# Shaping a nanobody interface against a DUF7673 family protein

The target is a DUF7673 family protein from Mesorhizobium, or possibly one domain of it. Its site is a largely helical, hydrophobic surface bordered by charged residues and exposed backbone.

Target sequence: MTRIEHEQPTFAADCLAVVRLFLVAEQDTSASRVVTNFLPAWWNAGSLGGFDPTDLWHLDHCNTNDVVGLISLIGETRFYPDAFEPRDRVVARIRTWRPHVSGGLEH

Starting nanobody (VHH) sequence: QVQLQESGGGLVQAGGSLRLSCKASGILFSRSLTTWYRQAPGKERELVALIYSESFKNTVDSVKGRFTISRDNVQNTVYLEMNNLKPEDTAVYYCNAAPLDTDREYWGQGTQVTVSS

A model of the two together, with the target as the first chain:
Amino acid sequence: MTRIEHEQPTFAADCLAVVRLFLVAEQDTSASRVVTNFLPAWWNAGSLGGFDPTDLWHLDHCNTNDVVGLISLIGETRFYPDAFEPRDRVVARIRTWRPHVSGGLEH
Amino acid sequence: QVQLQESGGGLVQAGGSLRLSCKASGILFSRSLTTWYRQAPGKERELVALIYSESFKNTVDSVKGRFTISRDNVQNTVYLEMNNLKPEDTAVYYCNAAPLDTDREYWGQGTQVTVSS
Repeated sequence: MTRIEHEQPTFAADCLAVVRLFLVAEQDTSASRVVTNFLPAWWNAGSLGGFDPTDLWHLDHCNTNDVVGLISLIGETRFYPDAFEPRDRVVARIRTWRPHVSGGLEH
Repeated sequence: QVQLQESGGGLVQAGGSLRLSCKASGILFSRSLTTWYRQAPGKERELVALIYSESFKNTVDSVKGRFTISRDNVQNTVYLEMNNLKPEDTAVYYCNAAPLDTDREYWGQGTQVTVSS
């Protein structure tokens, strides 16, 4: 598939955007705080809290594009974060970021 | 020159096992997202498994518990271990690599897996 024939990113490019965001989430920066708000919302916004779109103002252009890629992937695949890593690891990350949550970690 | 070479396919009885390998030159799997896809005749290519690291890897639900993806960084090789094979697993299996620091992705030529009942 050539770049001229397809103006949307490939599935691999969107998955790589997810990889980059997970790497950002492991840092301790303002950008990583934005990503750590997104992952719980992706898992269960009703129980774990939603994502504020103005948080994107704290991201540089590259990280913002990665969030766009992740949103595209969610819309097209209906994947949850445990498509990319084991569920127990997803839950462990969320408990680290939301230590006060008593529910919403099940799917 | 980047090259991906799949191997390990073949004909196997239902319930049997195979291990597919994807060996790369020109890129490092340790710095890439690697994905296995499969395509059966008359069907669209579908995701089977992906790996970026030991903590960022998974398989799709239809093969969960039967297939395992792993990587050997010294040999620069990604593996797909397939156990308890079923006739519906019959397909050409493709390795794809997308290095983290480029906009490019690379494909192998595919290896045939045929599961007889």

Numbering is sequential along each chain, rather than by an antibody scheme. Initially, binder Leu33 (CDR1), Tyr52 and Phe56 (CDR2), and Leu100 (CDR3) cover the target's helical stretch from Cys15 to Phe22. Binder Leu50, Lys57 and Asn58 engage the region around target Phe84, while the binder's framework residues Tyr37 and Leu47 meet target Phe11.

All structures here are computed, and all effects on binding are predicted from them rather than measured.

## Round 1: D103L+E105D

Set against the running best, here the starting design, the D103L+E105D variant is predicted to bind more weakly. In CDR3, Glu105 originally hydrogen-bonds to target Thr10, while Asp103 has no steady partner. The variant cannot be placed reliably on the target, so the cause remains uncertain.

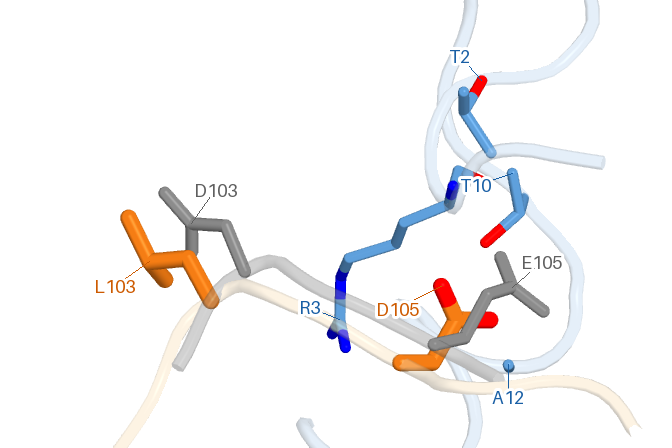
D103L+E105D near target Thr10 and Ala12, with old side chains gray, new ones orange and target residues blue. Dashes in these pictures mark polar contacts in a single prediction; the text follows the consensus of the predictions, so the two can differ.

## Round 2: P99E

It seems from the prediction that P99E binds the target more strongly than the running best. Both proline and glutamate at this CDR3 position only graze target Leu16, but binder Asp103 gains a salt bridge with target Arg20. Removing the rigid proline may let the loop reach that charge. P99E is carried forward.

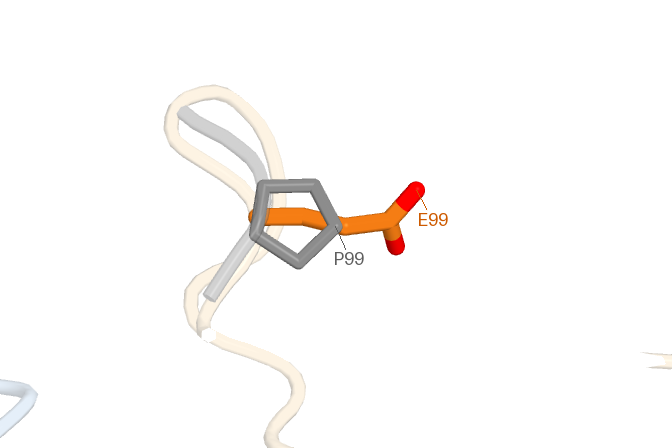
P99E, with no target residue close enough to be drawn.

## Round 3: F56M

The F56M mutant is predicted to be strongly affinity-enhancing. Methionine keeps this CDR2 position against target Val19, Phe22 and Phe84, giving up Val18. Binder Leu33 now reaches target Val19 and binder Tyr52 reaches target Leu23, although some contacts with target Phe11 and Ala83 disappear. A flexible chain may fit this hydrophobic patch better than a rigid ring, letting its neighbours settle. F56M is kept.

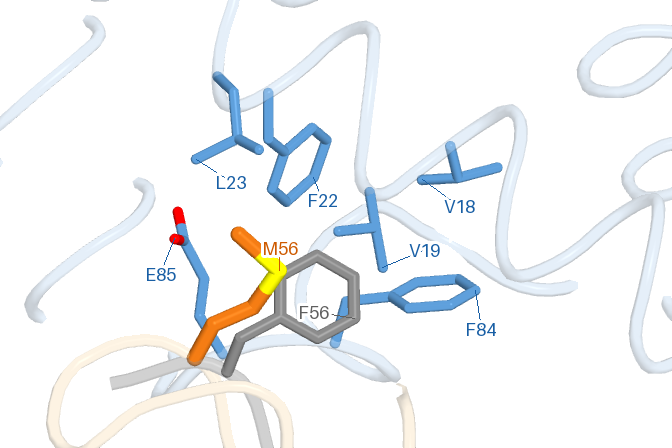
F56M among target Val18, Val19, Phe22 and Phe84.

## Round 4: N58K

Compared with the running best, N58K is predicted to bind far more weakly. Asn58 in CDR2 hydrogen-bonds to the backbone of target Asp82 and Glu85. Lysine keeps the Asp82 bond but leaves Glu85 and lies against target Ala83. The short amide, able both to donate and to accept hydrogen bonds, probably suits this backbone better.

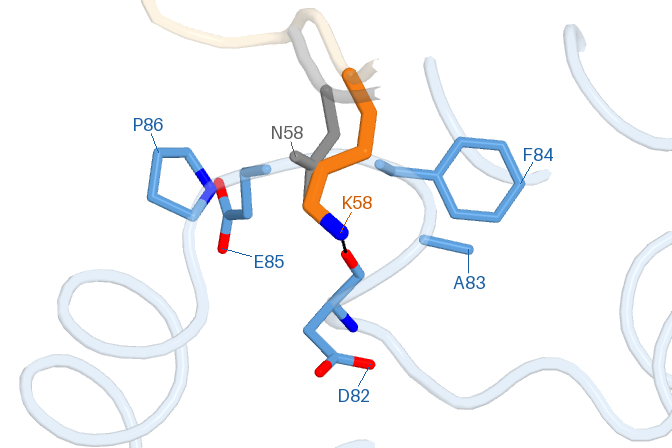
N58K beside target Asp82, Ala83 and Glu85.

## Round 5: L33M+Y52W

As modelled, L33M+Y52W appears to bind much less strongly than the running best. Met33 in CDR1 retains target Cys15 but loses Val19, while Trp52 in CDR2 retains target Val19 but loses Leu23. Longer or bulkier side chains thus cover less of the helix, though their separate effects are unknown.

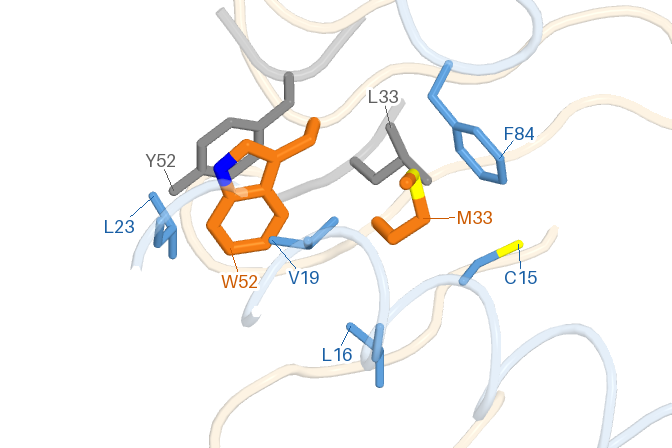
L33M+Y52W with target Cys15, Val19 and Leu23.

## Round 6: L50F

Prediction classes L50F as strongly affinity-reducing. Leu50 in CDR2 rests on target Phe84, and phenylalanine additionally reaches target Phe11 and Cys15. However, binder Leu33, Tyr37 and Leu47 lose target Val19, Phe11 and Phe79, respectively. The ring seems to win its contacts by displacing its neighbours.

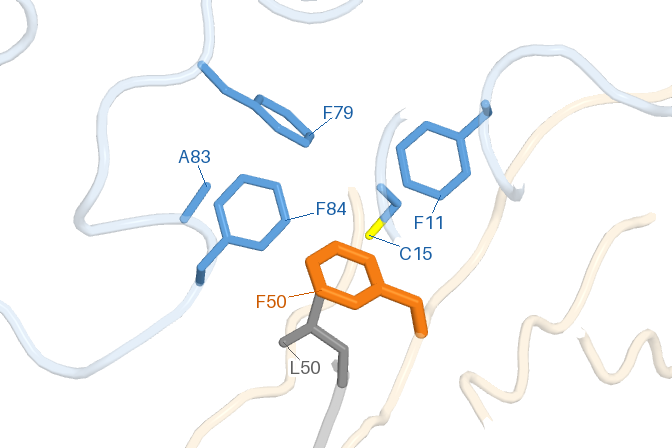
L50F among target Phe11, Cys15, Phe79 and Phe84.

## Round 7: L50F+N58L

Against the running best, L50F+N58L is expected to bind far more weakly. Binder Phe50 again reaches target Phe11, and binder Leu58 trades hydrogen bonds to the target backbone for nonpolar contact with target Phe79 and Ala83. That packing does not rescue L50F, whose own large penalty obscures the effect of N58L.

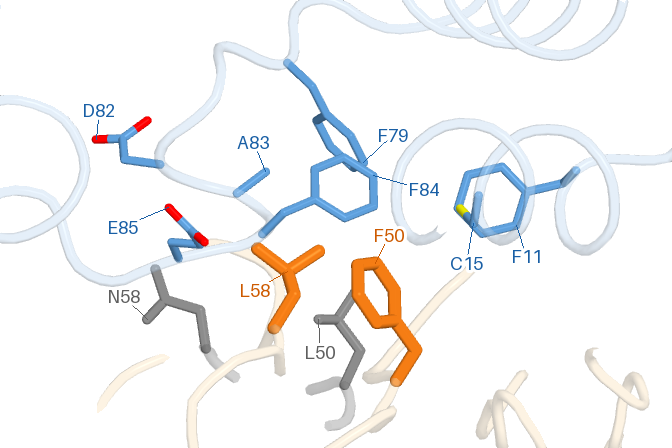
L50F+N58L near target Phe11, Phe79, Ala83 and Phe84.

## Round 8: K57F+D103E

The K57F+D103E variant seems, by computation, to bind more strongly than the running best. Phe57 in CDR2 preserves the main-chain hydrogen bond with target Phe84 and adds packing against target Pro86. Glu103 in CDR3, like aspartate, touches target Leu16 and pairs with Arg20. Aromatic rings often stack well on proline, which could explain the gain, but neither mutation is tested alone. Both are carried forward.

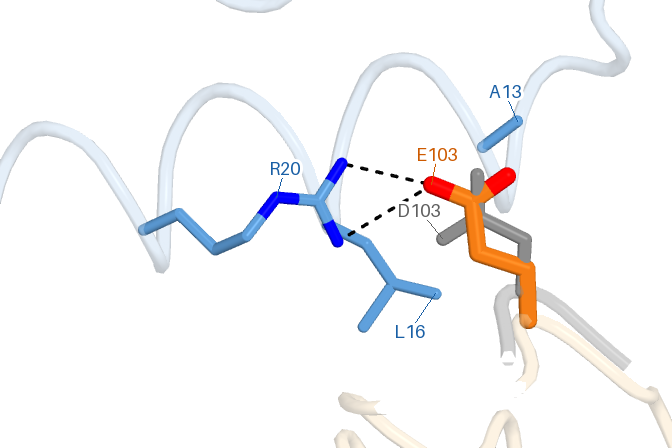
D103E beside target Ala13, Leu16 and Arg20.

## Round 9: S55D+N58K

The S55D+N58K mutant is computed to reduce affinity sharply. Ser55 in CDR2 lies against target Arg89, whereas aspartate only brushes it and target Glu85 and Pro86. Binder Lys58 again lacks the hydrogen bond to target Glu85. Since N58K alone is costly, the aspartate's contribution is unclear.

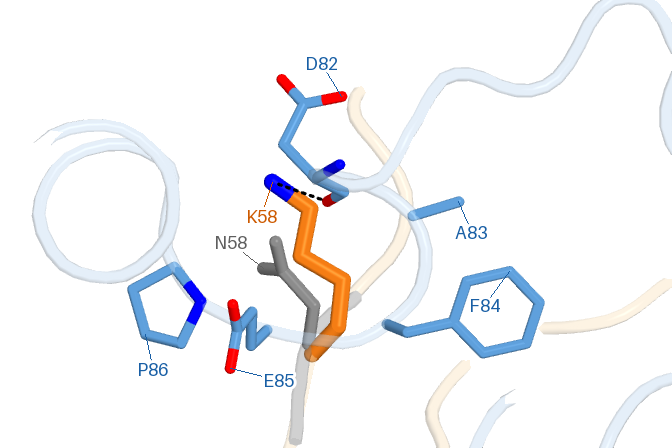
N58K alongside target Asp82 through Pro86.

## Round 10: L33T

Relative to the running best, L33T is predicted to bind far more weakly. Threonine in CDR1 hydrogen-bonds to the backbone of target Ala12 and touches Cys15 and Leu16, but no longer reaches Val19. Binder Tyr52 also loses target Leu23, and the framework contacts rearrange. A new hydrogen bond apparently cannot replace leucine's hydrophobic fit.

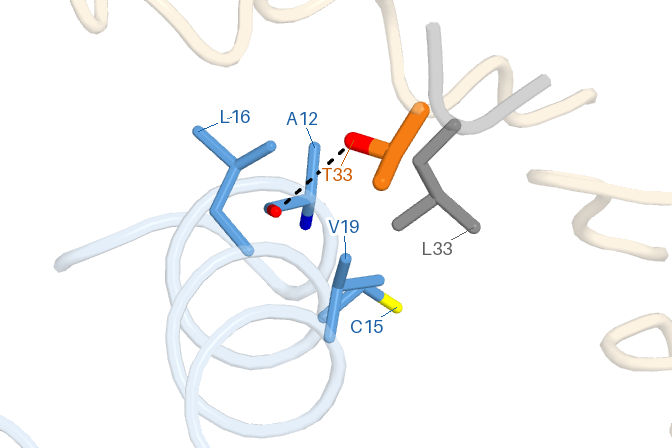
L33T with target Ala12, Cys15, Leu16 and Val19.

## Round 11: N58K+L100Y

It appears from the model that N58K+L100Y binds much less strongly than the running best. Tyr100 in CDR3 keeps contact with target Val19 and Arg20 and adds Leu23, but forfeits the backbone hydrogen bond to Arg20. Binder Lys58 once more loses target Glu85, and that mutation could account for the decline by itself.

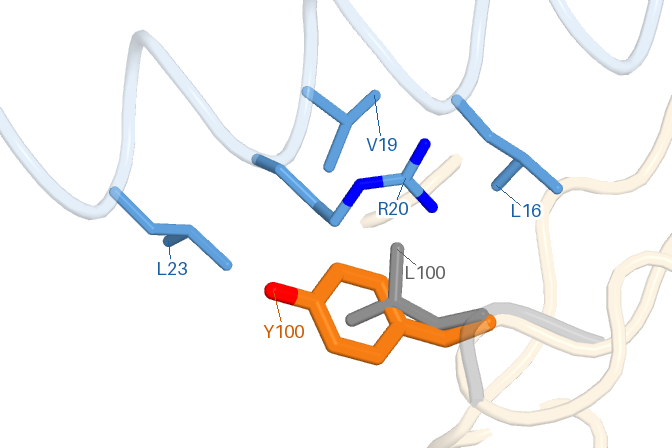
L100Y near target Val19, Arg20 and Leu23.

## Round 12: L100V

The predicted classification of L100V is affinity-reducing. Valine preserves the CDR3 backbone hydrogen bond to target Arg20, but rests against target Leu16 instead of Val19. The shorter, beta-branched side chain probably lacks the reach this position needs.

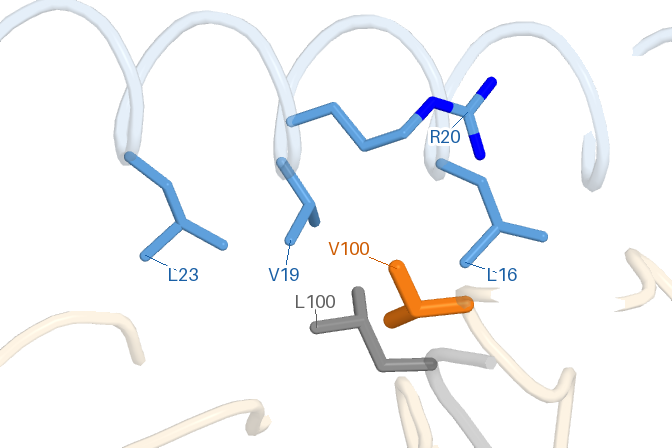
L100V beside target Leu16, Val19 and Arg20.

## Round 13: S55L

The S55L variant and the running best are predicted to bind about equally. Leucine touches target Arg89 just as serine does, so the added hydrophobic surface in CDR2 finds no new partner. Serine stays.

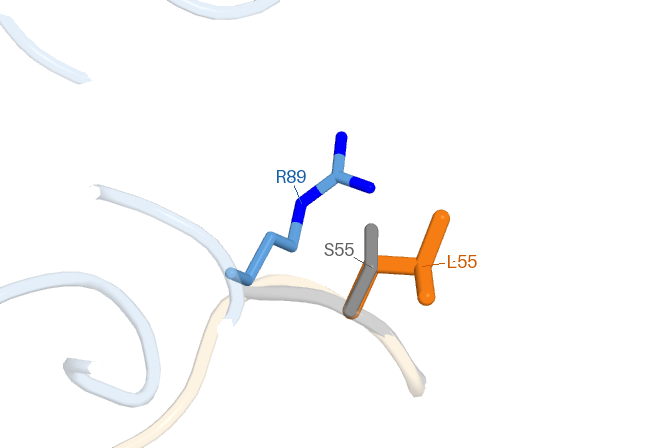
S55L next to target Arg89.

## Round 14: S55T

In the model, S55T seems to bind about as strongly as the running best. Threonine retains a hydroxyl and the contact with target Arg89. Its extra methyl group appears to add nothing, and it is not adopted.

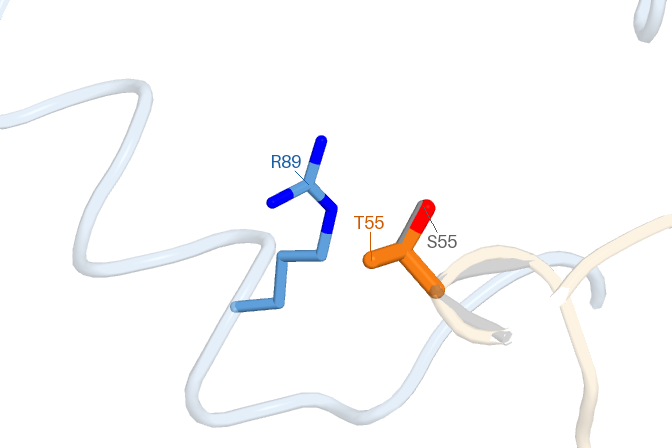
S55T next to target Arg89.

## Round 15: Y52F+L100M

The Y52F+L100M mutant is predicted to be affinity-neutral. Binder Phe52 still covers target Val19 and Leu23, suggesting that the tyrosine hydroxyl is dispensable. Binder Met100 keeps target Val19 and Arg20 and adds Leu16, but loses the backbone hydrogen bond. Gains and losses may cancel, and neither mutation is kept.

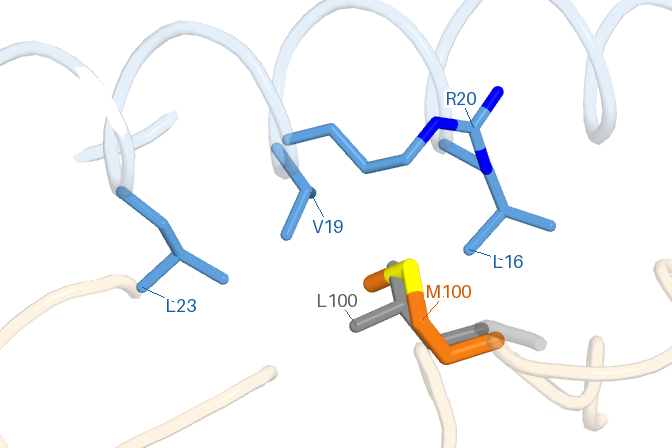
L100M among target Leu16, Val19 and Arg20.

## Round 16: S55R+M56F

Next to the running best, S55R+M56F is expected to bind far more weakly. Arg55 in CDR2 forms a salt bridge with target Glu26 but approaches the like charge of target Arg93. Binder Phe56 touches target Phe22 and Glu85, losing Val19 and Phe84, and the nanobody shifts on the site. Undoing F56M is a plausible cause, although charge repulsion may contribute.

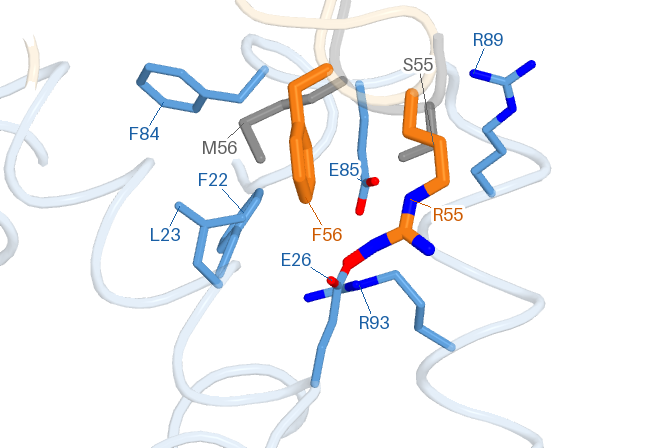
S55R+M56F with target Phe22, Glu26, Glu85 and Arg93.

## Round 17: S55P

The computation suggests that S55P binds much less strongly than the running best. Proline still touches target Arg89, so the local contact does not explain the result. Farther away, binder Leu100 loses target Val19 and its hydrogen bond to target Arg20. Proline may constrain the CDR2 backbone and alter how the nanobody sits.

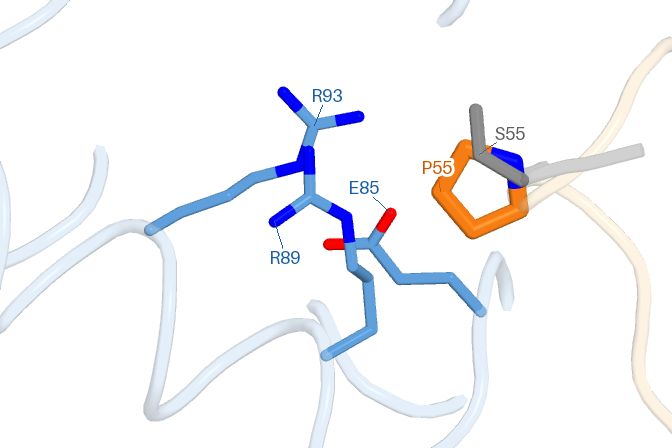
S55P near target Glu85, Arg89 and Arg93.

## Round 18: S55M

Prediction classes S55M as affinity-neutral. Methionine meets target Arg89 as serine does, consistent with a CDR2 position that has room for a longer side chain but gains little from it. The running best is unchanged.

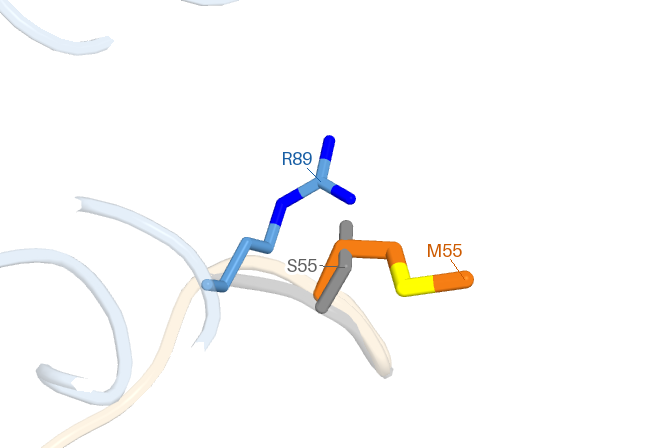
S55M next to target Arg89.

## Round 19: Y52K

Compared with the running best, Y52K is predicted to bind far more weakly. Lysine in CDR2 keeps target Val19 but loses Leu23, and binder Met56 parts from target Phe84. A narrow, charged side chain is probably a poor substitute for a flat ring on this nonpolar surface.

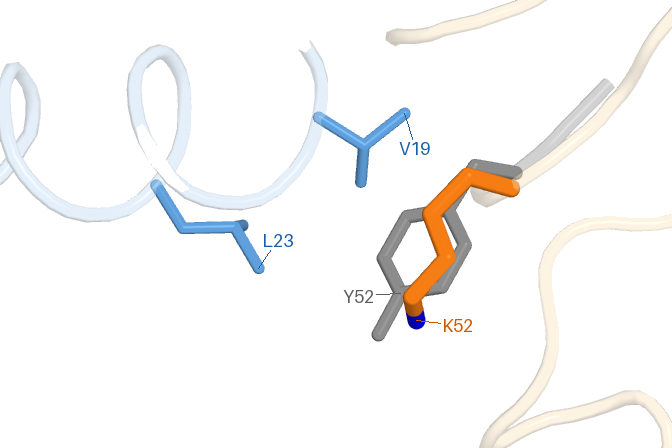
Y52K beside target Val19 and Leu23.

## The resulting design: F56M+K57F+P99E+D103E

The overall best design, reached in round 8, carries F56M+K57F+P99E+D103E. It is predicted to bind far better than the starting nanobody, and its interface is modelled with confidence.

Final sequence: QVQLQESGGGLVQAGGSLRLSCKASGILFSRSLTTWYRQAPGKERELVALIYSESMFNTVDSVKGRFTISRDNVQNTVYLEMNNLKPEDTAVYYCNAAELDTEREYWGQGTQVTVSS

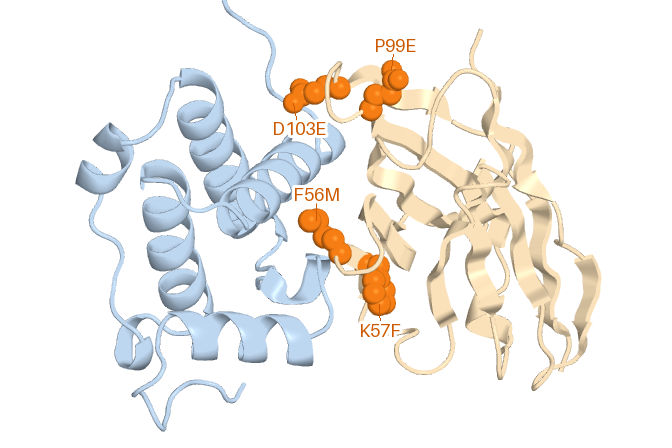
The whole final complex, with the target pale blue, the binder pale orange and the side chains changed from the start as orange spheres.

## What this target wants from a binder

The predictions favor a closely fitted hydrophobic centre around target Val19 and Phe84. On the binder, this means leucines at 33 and 50, a flexible methionine at 56, a single aromatic ring at 52, and a side chain with leucine's reach at 100. Binder Tyr37 and Leu47 extend the patch to target Phe11 and Phe79.

Around that centre, they favor binder Asn58 for bonding to the target backbone, a main-chain bond from binder position 57 to target Phe84, and an acidic residue at binder position 103 facing target Arg20. In the binder, Phe57 and Glu103 are favored as a pair, and glutamate is preferred to proline at 99. Position 55 accepts serine, threonine, leucine or methionine.

The predictions disfavor binder mutations that put lysine at 52 or 58, phenylalanine at 50 or 56, proline at 55, or short beta-branched residues at 33 or 100. An added contact is best avoided when it comes at the expense of its neighbours' packing.